# Residue replacements in a nanobody against an Afipia DUF2019 domain-containing protein

Target, a DUF2019 domain-containing protein from Afipia: MSRRIELETASVEDLVALFADIAVKQNAALENIRSSEYNRLYGEMEEVAAQLKSREGDQRRALLPLYTHPNPTVRFKAAIATLALAPREARDVLQLIKDRKEYPIAMNASQMLRAVDEGRYIPT

Starting nanobody, numbered sequentially along the chain: QVQLVESGGGLVQAGGSLRLSCAASGSISGLSTIGWYRQAPGKQRELVAAIDSDGITDYADSVKGRFTLSRDNAKNTVYLQMNSLKPEDTAVYYCNVLGPLIYWGQGTQVTVSS

Backbone model:
């Protein structure tokens, strides 16, 4: 069976756990110079986020507790996924990653904040 | 698919200069950064310098004032000007794109002799 069918039947709680697991693996792939693994996982995370978004009430709201995850990649990806739902809170997460100098992702957080503020990136 | 090609490495005397280039083939997201990392034998790969799509740069403390990163968006190329080189700068230097997707170059050797 395809992963899409598995995602369609998964609980919101399981989708959130999967989102966090993917982000942890992306962080490890980044640290271990595994570009193909990171890039494959990007697609898987987009599928999980899309499934949450399609659930009644946009269940990406269930990602908000990840804003305090110890892994900065998890915090970053959760913030990006929720900019449309919790714009102030998500921006605060990005700002904190920047202020803590959590490189390399800190530059991406800084760049995203400017893109949103200048209207070059419109969260949906 | 993006491919990154580094050039400009080599052997240089302490106090000398080198200019590294990283040319990207293909489309890079405007939400990406391009950076240089280096890895000396027996050490972890470390960030040297990175530049975002707005041209805002950041540098490792060990290279501030000596290295300058610049970006030519028209050529999809990033340049690392390395001045006042020290033996401690000896490493393989890797170009990296970090954004929605990541890419690494093959690396270019920089060797600084005393």
């Amino acid at each position: 069976m395809s992963r899409r069918i598995e995602l369609e039947t998964a609980s919101v709680e399981d989708l959130v756990a999967l989102f966090a697991d993917i982000a942890v693996k992306q962080n490890a792939a980044l640290e271990n110079i595994r570009s193909s693994e990171y890039n494959r996982l990007y697609g898987e995370m987009e599928e999980v986020a899309a499934q949450l978004k399609s659930r009644e009430g946009d269940q990406r709201r269930a990602l908000l507790p990840l804003y305090t995850h110890p892994n900065p990649t998890v915090r970053f990806k959760a913030a990006i996924a929720t900019l449309a739902l919790a714009p102030r809170e998500a921006r605060d997460v990005l700002q904190l990653i920047k202020d803590r100098k959590e490189y390399p992702i800190a530059m991406n957080a800084s760049q995203m904040l400017r893109a949103v503020d200048e209207g070059r990136y419109i969260p949906t | 698919q993006v491919q990154l090609v580094e050039s400009g490495g080599g052997l240089v005397q302490a106090g000398g200069s080198l200019r590294l280039s990283c040319a990207a083939s293909g489309s890079i997201s405007g939400l990406s950064t391009i950076g240089w990392y280096r890895q000396a034998p027996g050490k972890q790969r470390e960030l040297v310098a990175a530049i975002d799509s707005d041209g805002i740069t950041d540098y490792a403390d060990s290279v501030k004032g000596r290295f300058t990163l610049s970006r030519d968006n028209a050529k999809n190329t990033v340049y690392l000007q390395m001045n006042s080189l020290k033996p401690e700068d000896t490493a393989v230097y890797y170009c990296n794109v970090l954004g929605p997707l990541i890419y690494w170059g093959q690396g270019t050797q920089v060797t600084v002799s005393s």

All structures and effects described here are predictions, and none rests on measurement.

(1) Leu31→Tyr in CDR1 and Pro100→Met in CDR3 together give a large predicted loss of binding relative to the starting design. Leu31 lies against target Met112 and Tyr121 and hydrogen-bonds through its backbone to target Gln111, while Pro100 rests on target Tyr42. The variant cannot be placed reliably, so its contacts offer no explanation, and the starting design remains the incumbent.

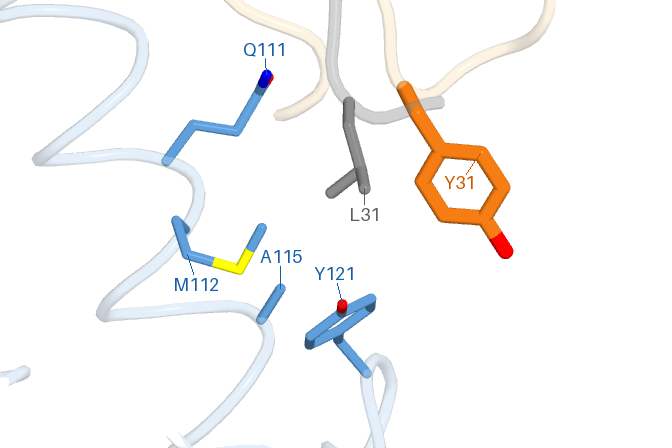
Leu31→Tyr overlaid on the earlier pose near target Gln111, Met112, Ala115 and Tyr121, with the old side chain gray, the new one orange and target residues blue. The close-ups each come from a single predicted structure, whose polar contacts are dashed; a bond that most other predictions lack is treated as absent in the text.

(2) Asp54→Arg in CDR2, combined with Pro100→Asp, is predicted to weaken binding. Asp54 forms salt bridges with target Arg114 and Arg120, whereas Arg54 finds no stable partner. The binder adopts another pose, in which Asp100 pairs with target Lys77. Repulsion between arginines is a plausible cause, although the proline's contact with target Tyr42 is also lost.

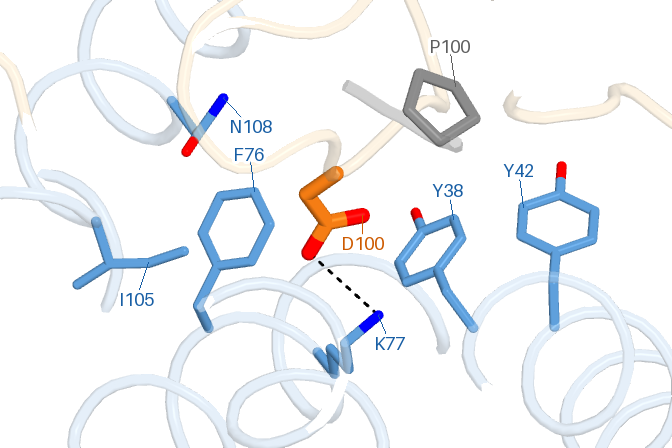
Pro100→Asp, with target residues including Tyr38, Tyr42 and Lys77.

(3) Ser32→Asp in CDR1 with Tyr103→Pro in CDR3 is predicted to impair binding severely. In the incumbent, the Ser32 backbone hydrogen-bonds to target Gln111, and binder Tyr103 only grazes target Ser35 and Asn39. The variant sits differently, pairing Asp32 with target Arg120 and laying Pro103 against target Asn39 and Tyr42. These new contacts apparently fail to make up for the original arrangement.

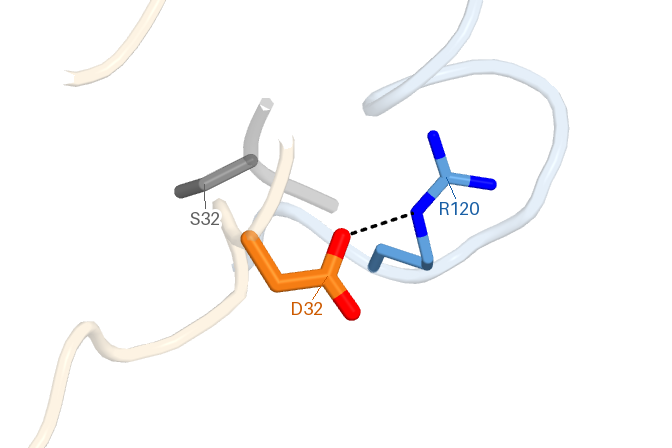
Ser32→Asp beside target Arg120, with the old binder overlaid on the new pose.

(4) Thr33→Val in CDR1 yields a predicted gain and is carried forward. Threonine contacts target Met107; valine keeps that contact and adds target Asn108. The two side chains have nearly the same branched shape, but valine has a methyl in place of the hydroxyl, which probably suits the nonpolar methionine without demanding more room.

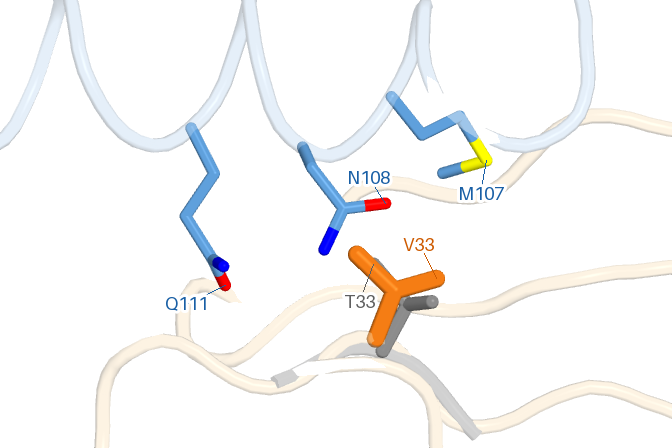
Thr33→Val with target Met107, Asn108 and Gln111.

(5) Asp52→Asn in CDR2 produces a large predicted loss. Both residues lie against target Gln111, but only aspartate forms a salt bridge with target Arg114. Because the replacement removes the charge while preserving size, the ion pair appears to be an important part of the interface.

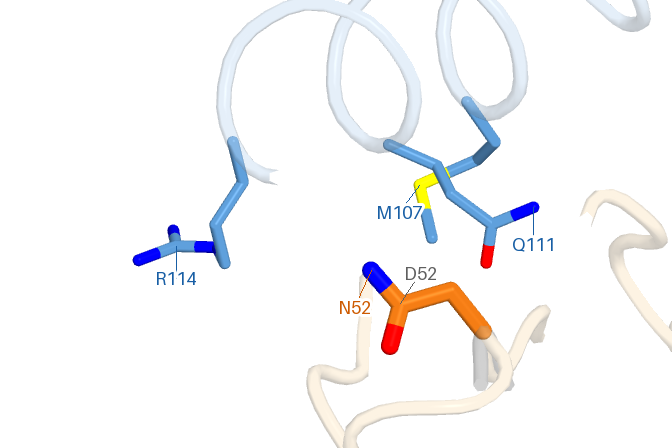
Asp52→Asn with target Met107, Gln111 and Arg114.

(6) Val33→Met with Ile51→Thr in CDR2 is predicted to impair binding. Position 33 exchanges target Met107 and Asn108 for Gln111, and position 51 loses its marginal contact with Met107. As the pose shifts, the binder's Gly30 backbone gains a hydrogen bond to target Arg120, but Leu31 leaves target Met112, Ala50 leaves target Met107, and Asp52 approaches the like-charged target Glu118. The longer methionine may displace the loops, though its effect is not isolated.

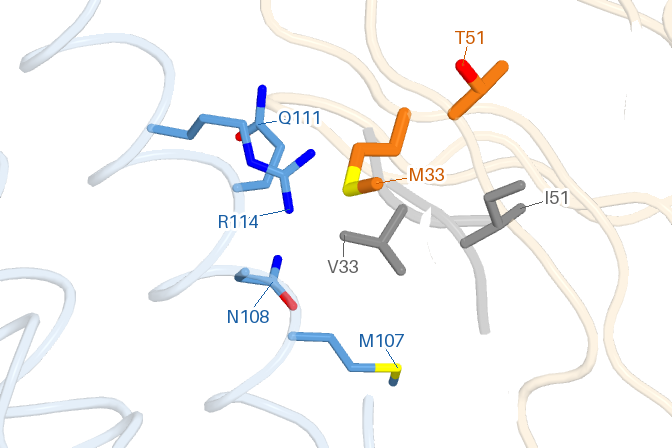
Val33→Met and Ile51→Thr with target Met107, Asn108, Gln111 and Arg114.

(7) For Thr57→Glu in CDR2 with Leu98→Ala in CDR3, the predicted loss is large. Thr57 is at the edge of target Met107, and Glu57 makes no persistent contact. Ala98 retains the backbone hydrogen bond to target Asn108 but gives up leucine's packing against target Pro104 and Asn108. Lost nonpolar surface is the likelier explanation, although the added charge could contribute.

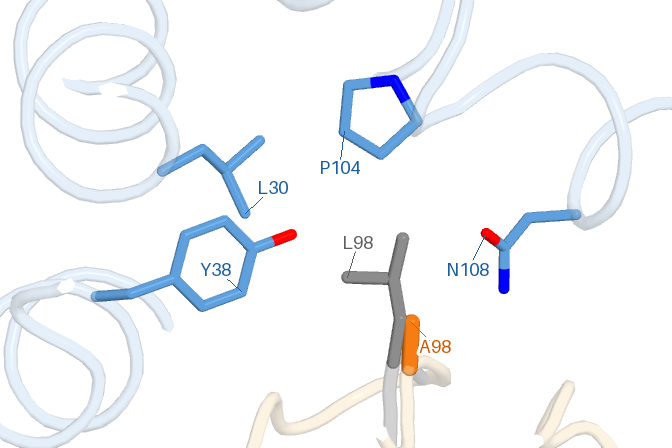
Leu98→Ala with target Leu30, Tyr38, Pro104 and Asn108.

(8) Leu31→Phe together with Ile102→Ser in CDR3 is predicted to improve binding, and both enter the incumbent. Phe31 keeps the backbone hydrogen bond to target Gln111 and meets target Ala115 instead of Met112 and Tyr121. Ser102 releases target Leu30 and Ser35 while retaining the Tyr38 contact and the backbone bond to Asn39. Elsewhere, binder Tyr37 reaches target Pro104, Arg45 bonds to the backbone of target Glu31, and Asp52 meets target Met107. The framework may therefore sit closer, but neither replacement can be credited alone.

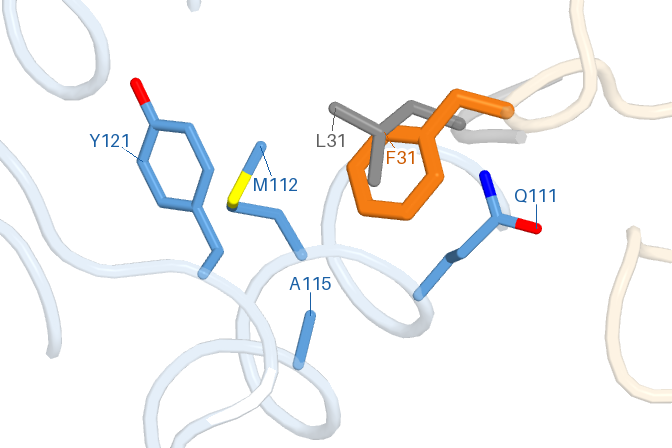
Leu31→Phe with target Gln111, Met112, Ala115 and Tyr121.

(9) Ser32→Trp leaves predicted binding essentially unchanged and is not retained. Ser32 now only brushes target Gln111. Trp32 forms a backbone hydrogen bond to that residue, but the corresponding bonds from binder Phe31 and Ser53 disappear. Bonding around the glutamine seems merely to be redistributed, with no evident packing by the large ring.

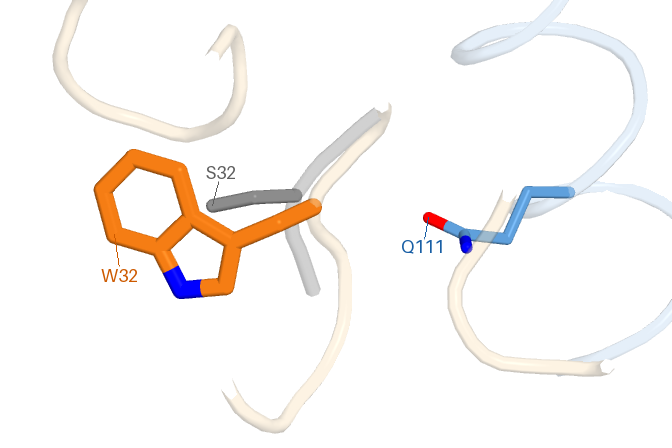
Ser32→Trp with target Gln111.

(10) Ser32→Gln with Ser53→Gln in CDR2 is predicted to weaken binding greatly. Gln32 gains contact with target Tyr121, but Gln53 loses serine's hydrogen bonds to target Gln111 and only skims target Arg120. In the shifted pose, Phe31 also loses its bond to Gln111, and binder Ile56 leaves target Arg114. The longer side chains may keep the loops from closing around Gln111.

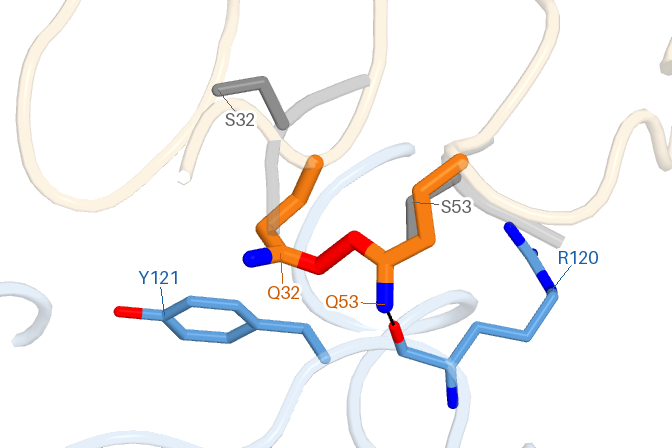
Ser32→Gln and Ser53→Gln near target Arg120 and Tyr121, with the old binder overlaid on the new pose.

(11) Ile56→Glu in CDR2 and Tyr103→Leu jointly bring a large predicted loss. Glu56 lies against target Arg114 as isoleucine does, without forming a salt bridge, and Leu103 remains peripheral, near target Ser35. These small contact changes do not explain the result. One possibility is that another carboxylate is poorly tolerated near binder Asp52 and Asp54.

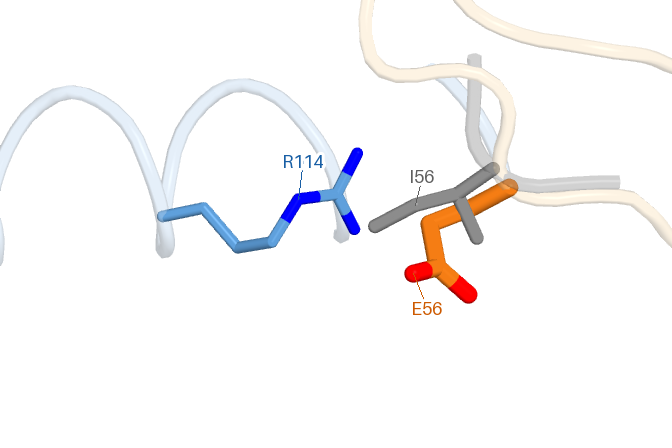
Ile56→Glu with target Arg114.

(12) Val33→Leu is predicted to impair binding sharply. Valine fits against target Met107 and Asn108, whereas the leucine variant has no dependable placement. Both residues are nonpolar, so size or branching is the probable difference, in keeping with the loss in the methionine-containing variant.

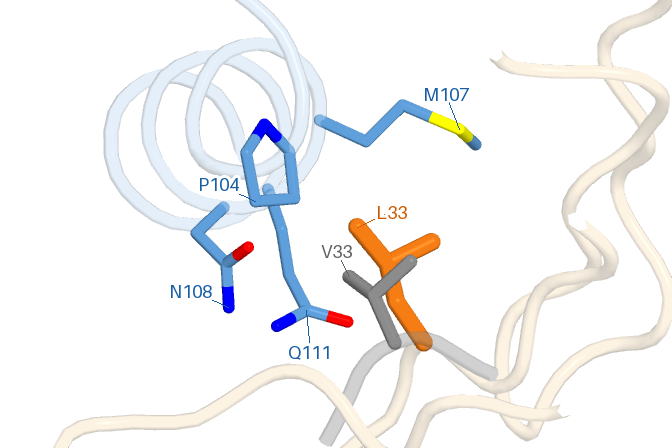
Val33→Leu overlaid on the earlier pose, with target Pro104, Met107, Asn108 and Gln111.

(13) Combining Ser32→Ala with Ile51→Arg gives a large predicted loss. Ala32 moves from the fringe of target Gln111 onto target Tyr121, and Arg51 lacks even isoleucine's slight contact with target Met107. The pose shifts, separating binder Ala50 and Asp58 from Met107 and breaking the Ser53 backbone bond to Gln111. Position 51 usually faces into a nanobody's core, so arginine there may distort CDR2.

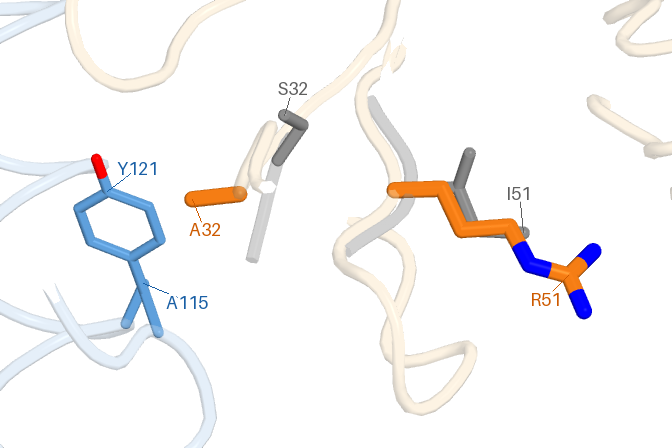
Ser32→Ala and Ile51→Arg with target Ala115 and Tyr121, the old binder overlaid on the new pose.

(14) Phe31→Leu with Ser102→Leu is predicted to weaken binding. Leu31 contacts target Met112 rather than Ala115, and the backbone bond to target Gln111 passes to binder Ser32. Leu102 regains target Leu30 and Ser35, but binder Tyr37, Asp52 and Tyr94 part from target Pro104, Met107 and Ile33, respectively. This roughly reverses variant 8 and suggests that extra local packing can come at the expense of framework contacts.

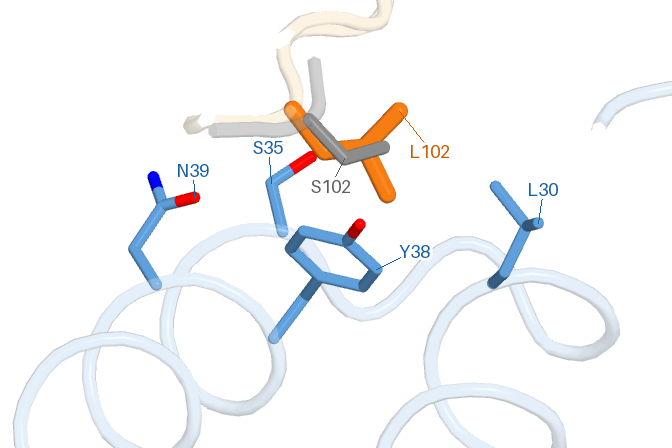
Ser102→Leu with target Leu30, Ser35, Tyr38 and Asn39.

(15) Gly99→Ser in CDR3 causes a large predicted loss. Glycine makes only glancing contact with target Tyr38 and Asn108, and serine only with Asn108. Binder Asp58 trades target Met107 for a salt bridge with target Lys101, Ser102 gains a backbone bond to target Ser35, and Trp104 loses its bond to the backbone of target Leu30. The local contacts explain little; glycine may permit a loop conformation that serine disfavors.

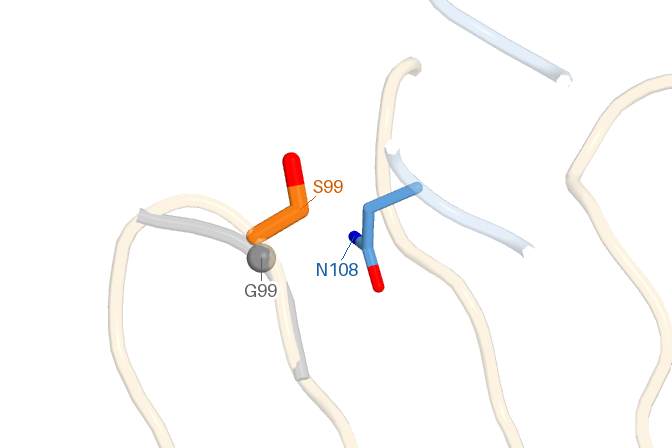
Gly99→Ser with target Asn108.

(16) Val33→Phe with Asp54→Arg is predicted to weaken binding drastically. No reliable pose emerges, so the new contacts are unknown. The variant puts a bulky ring where valine meets target Met107 and Asn108, and a positive charge where aspartate pairs with target Arg114 and Arg120. Either could plausibly account for the loss.

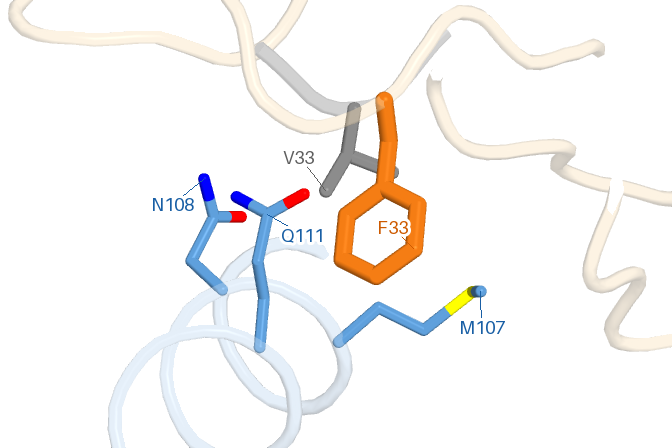
Val33→Phe overlaid on the earlier pose, with target Met107, Asn108 and Gln111.

(17) With Asp52→Gln, a large loss is predicted. Aspartate lies against target Met107 and Gln111 and pairs with Arg114, whereas glutamine, in a different pose, contacts and hydrogen-bonds to target Arg120. Neutral amides of both lengths thus fare poorly, supporting the inference that this position needs its negative charge.

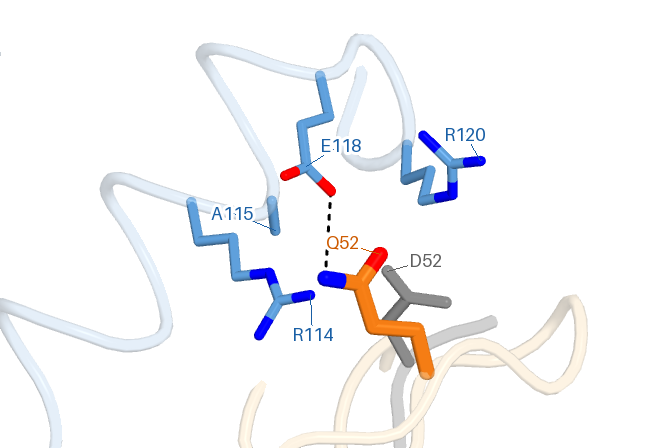
Asp52→Gln near target Arg114, Ala115, Glu118 and Arg120, with the old binder overlaid on the new pose.

(18) Ser102→Gly is predicted to impair binding greatly. Serine rests on target Tyr38 and bonds through its backbone to target Asn39; the glycine variant cannot be positioned with confidence. Removing the side chain may both sacrifice that packing and loosen CDR3, so a small residue here is not interchangeable with the smallest.

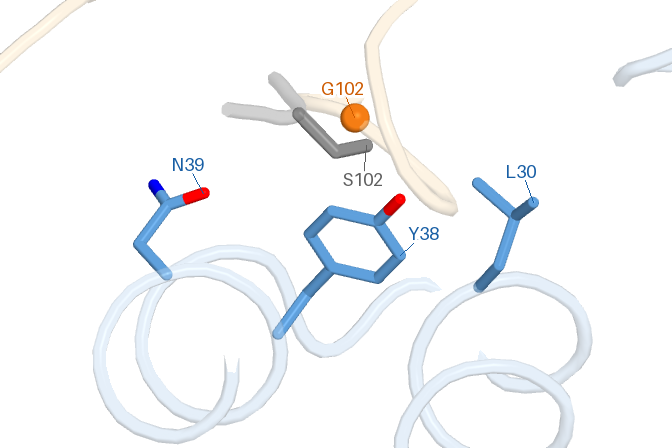
Ser102→Gly overlaid on the earlier pose, with target Leu30, Tyr38 and Asn39.

(19) Ser53→Gly with Asn96→Leu at the base of CDR3 is predicted to strengthen binding, and both are kept. Gly53 loses the side-chain hydrogen bond to target Gln111 but preserves the backbone one. Asn96 scarcely reaches target Leu30, whereas Leu96 fits against both Leu30 and Pro104 of the target. Matching this nonpolar patch with a nonpolar side chain is a likely benefit, although the replacements are not tested separately.

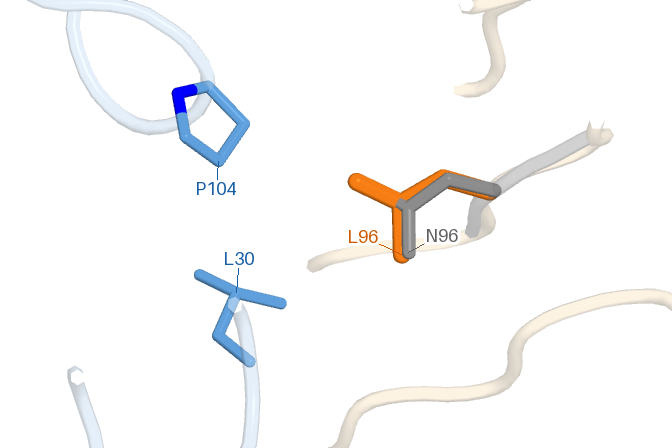
Asn96→Leu with target Leu30 and Pro104.

The best design overall is variant 19, which carries Leu31→Phe, Thr33→Val, Ser53→Gly, Asn96→Leu and Ile102→Ser. It shows a large predicted gain over the starting design, and its interface is modelled with confidence.

Final sequence: QVQLVESGGGLVQAGGSLRLSCAASGSISGFSVIGWYRQAPGKQRELVAAIDGDGITDYADSVKGRFTLSRDNAKNTVYLQMNSLKPEDTAVYYCLVLGPLSYWGQGTQVTVSS

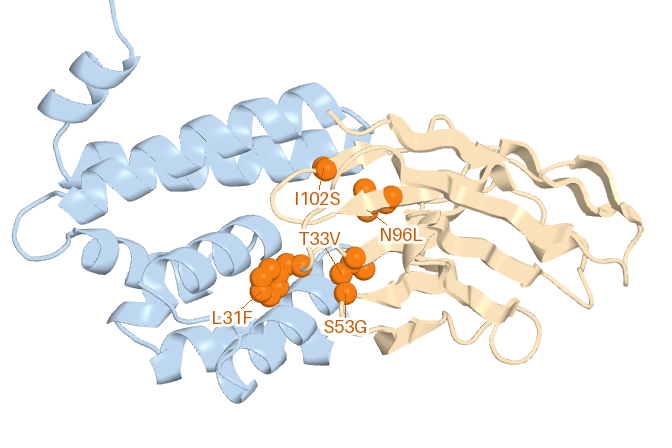
The whole final complex, with the target pale blue, the binder pale orange and side chains that differ from the start as orange spheres.

Against the target helix bearing Met107, Gln111 and Arg114, the predictions favor a compact, branched, nonpolar valine at binder position 33 and backbone hydrogen bonds to Gln111 from positions 31 and 53. Phenylalanine suits 31, where it finally covers target Gln111, Met112, Ala115 and Tyr121, and a small residue suits 53. Aspartates at 52 and 54 complement target Arg114 and Arg120, with the clearest evidence at 52.

In CDR3, they favor leucines at 96 and 98 against target Leu30 and Pro104, glycine at 99, and serine at 102 beside target Tyr38 and Asn39. Binder Pro100 and Leu101 cover target Tyr42, while framework Tyr37, Arg45, Tyr94 and Trp104 extend the interface. The preferences at 31, 53, 54, 96, 98 and 100 rest on paired replacements and are less certain.

The predictions disfavor side chains larger than valine at 33, neutral amides at 52, serine at 99 and glycine at 102. Paired variants also caution against arginine at 54 and polar or charged residues at 51. Overall, they favor closer fit within the existing pose over new contacts that come with moving the binder.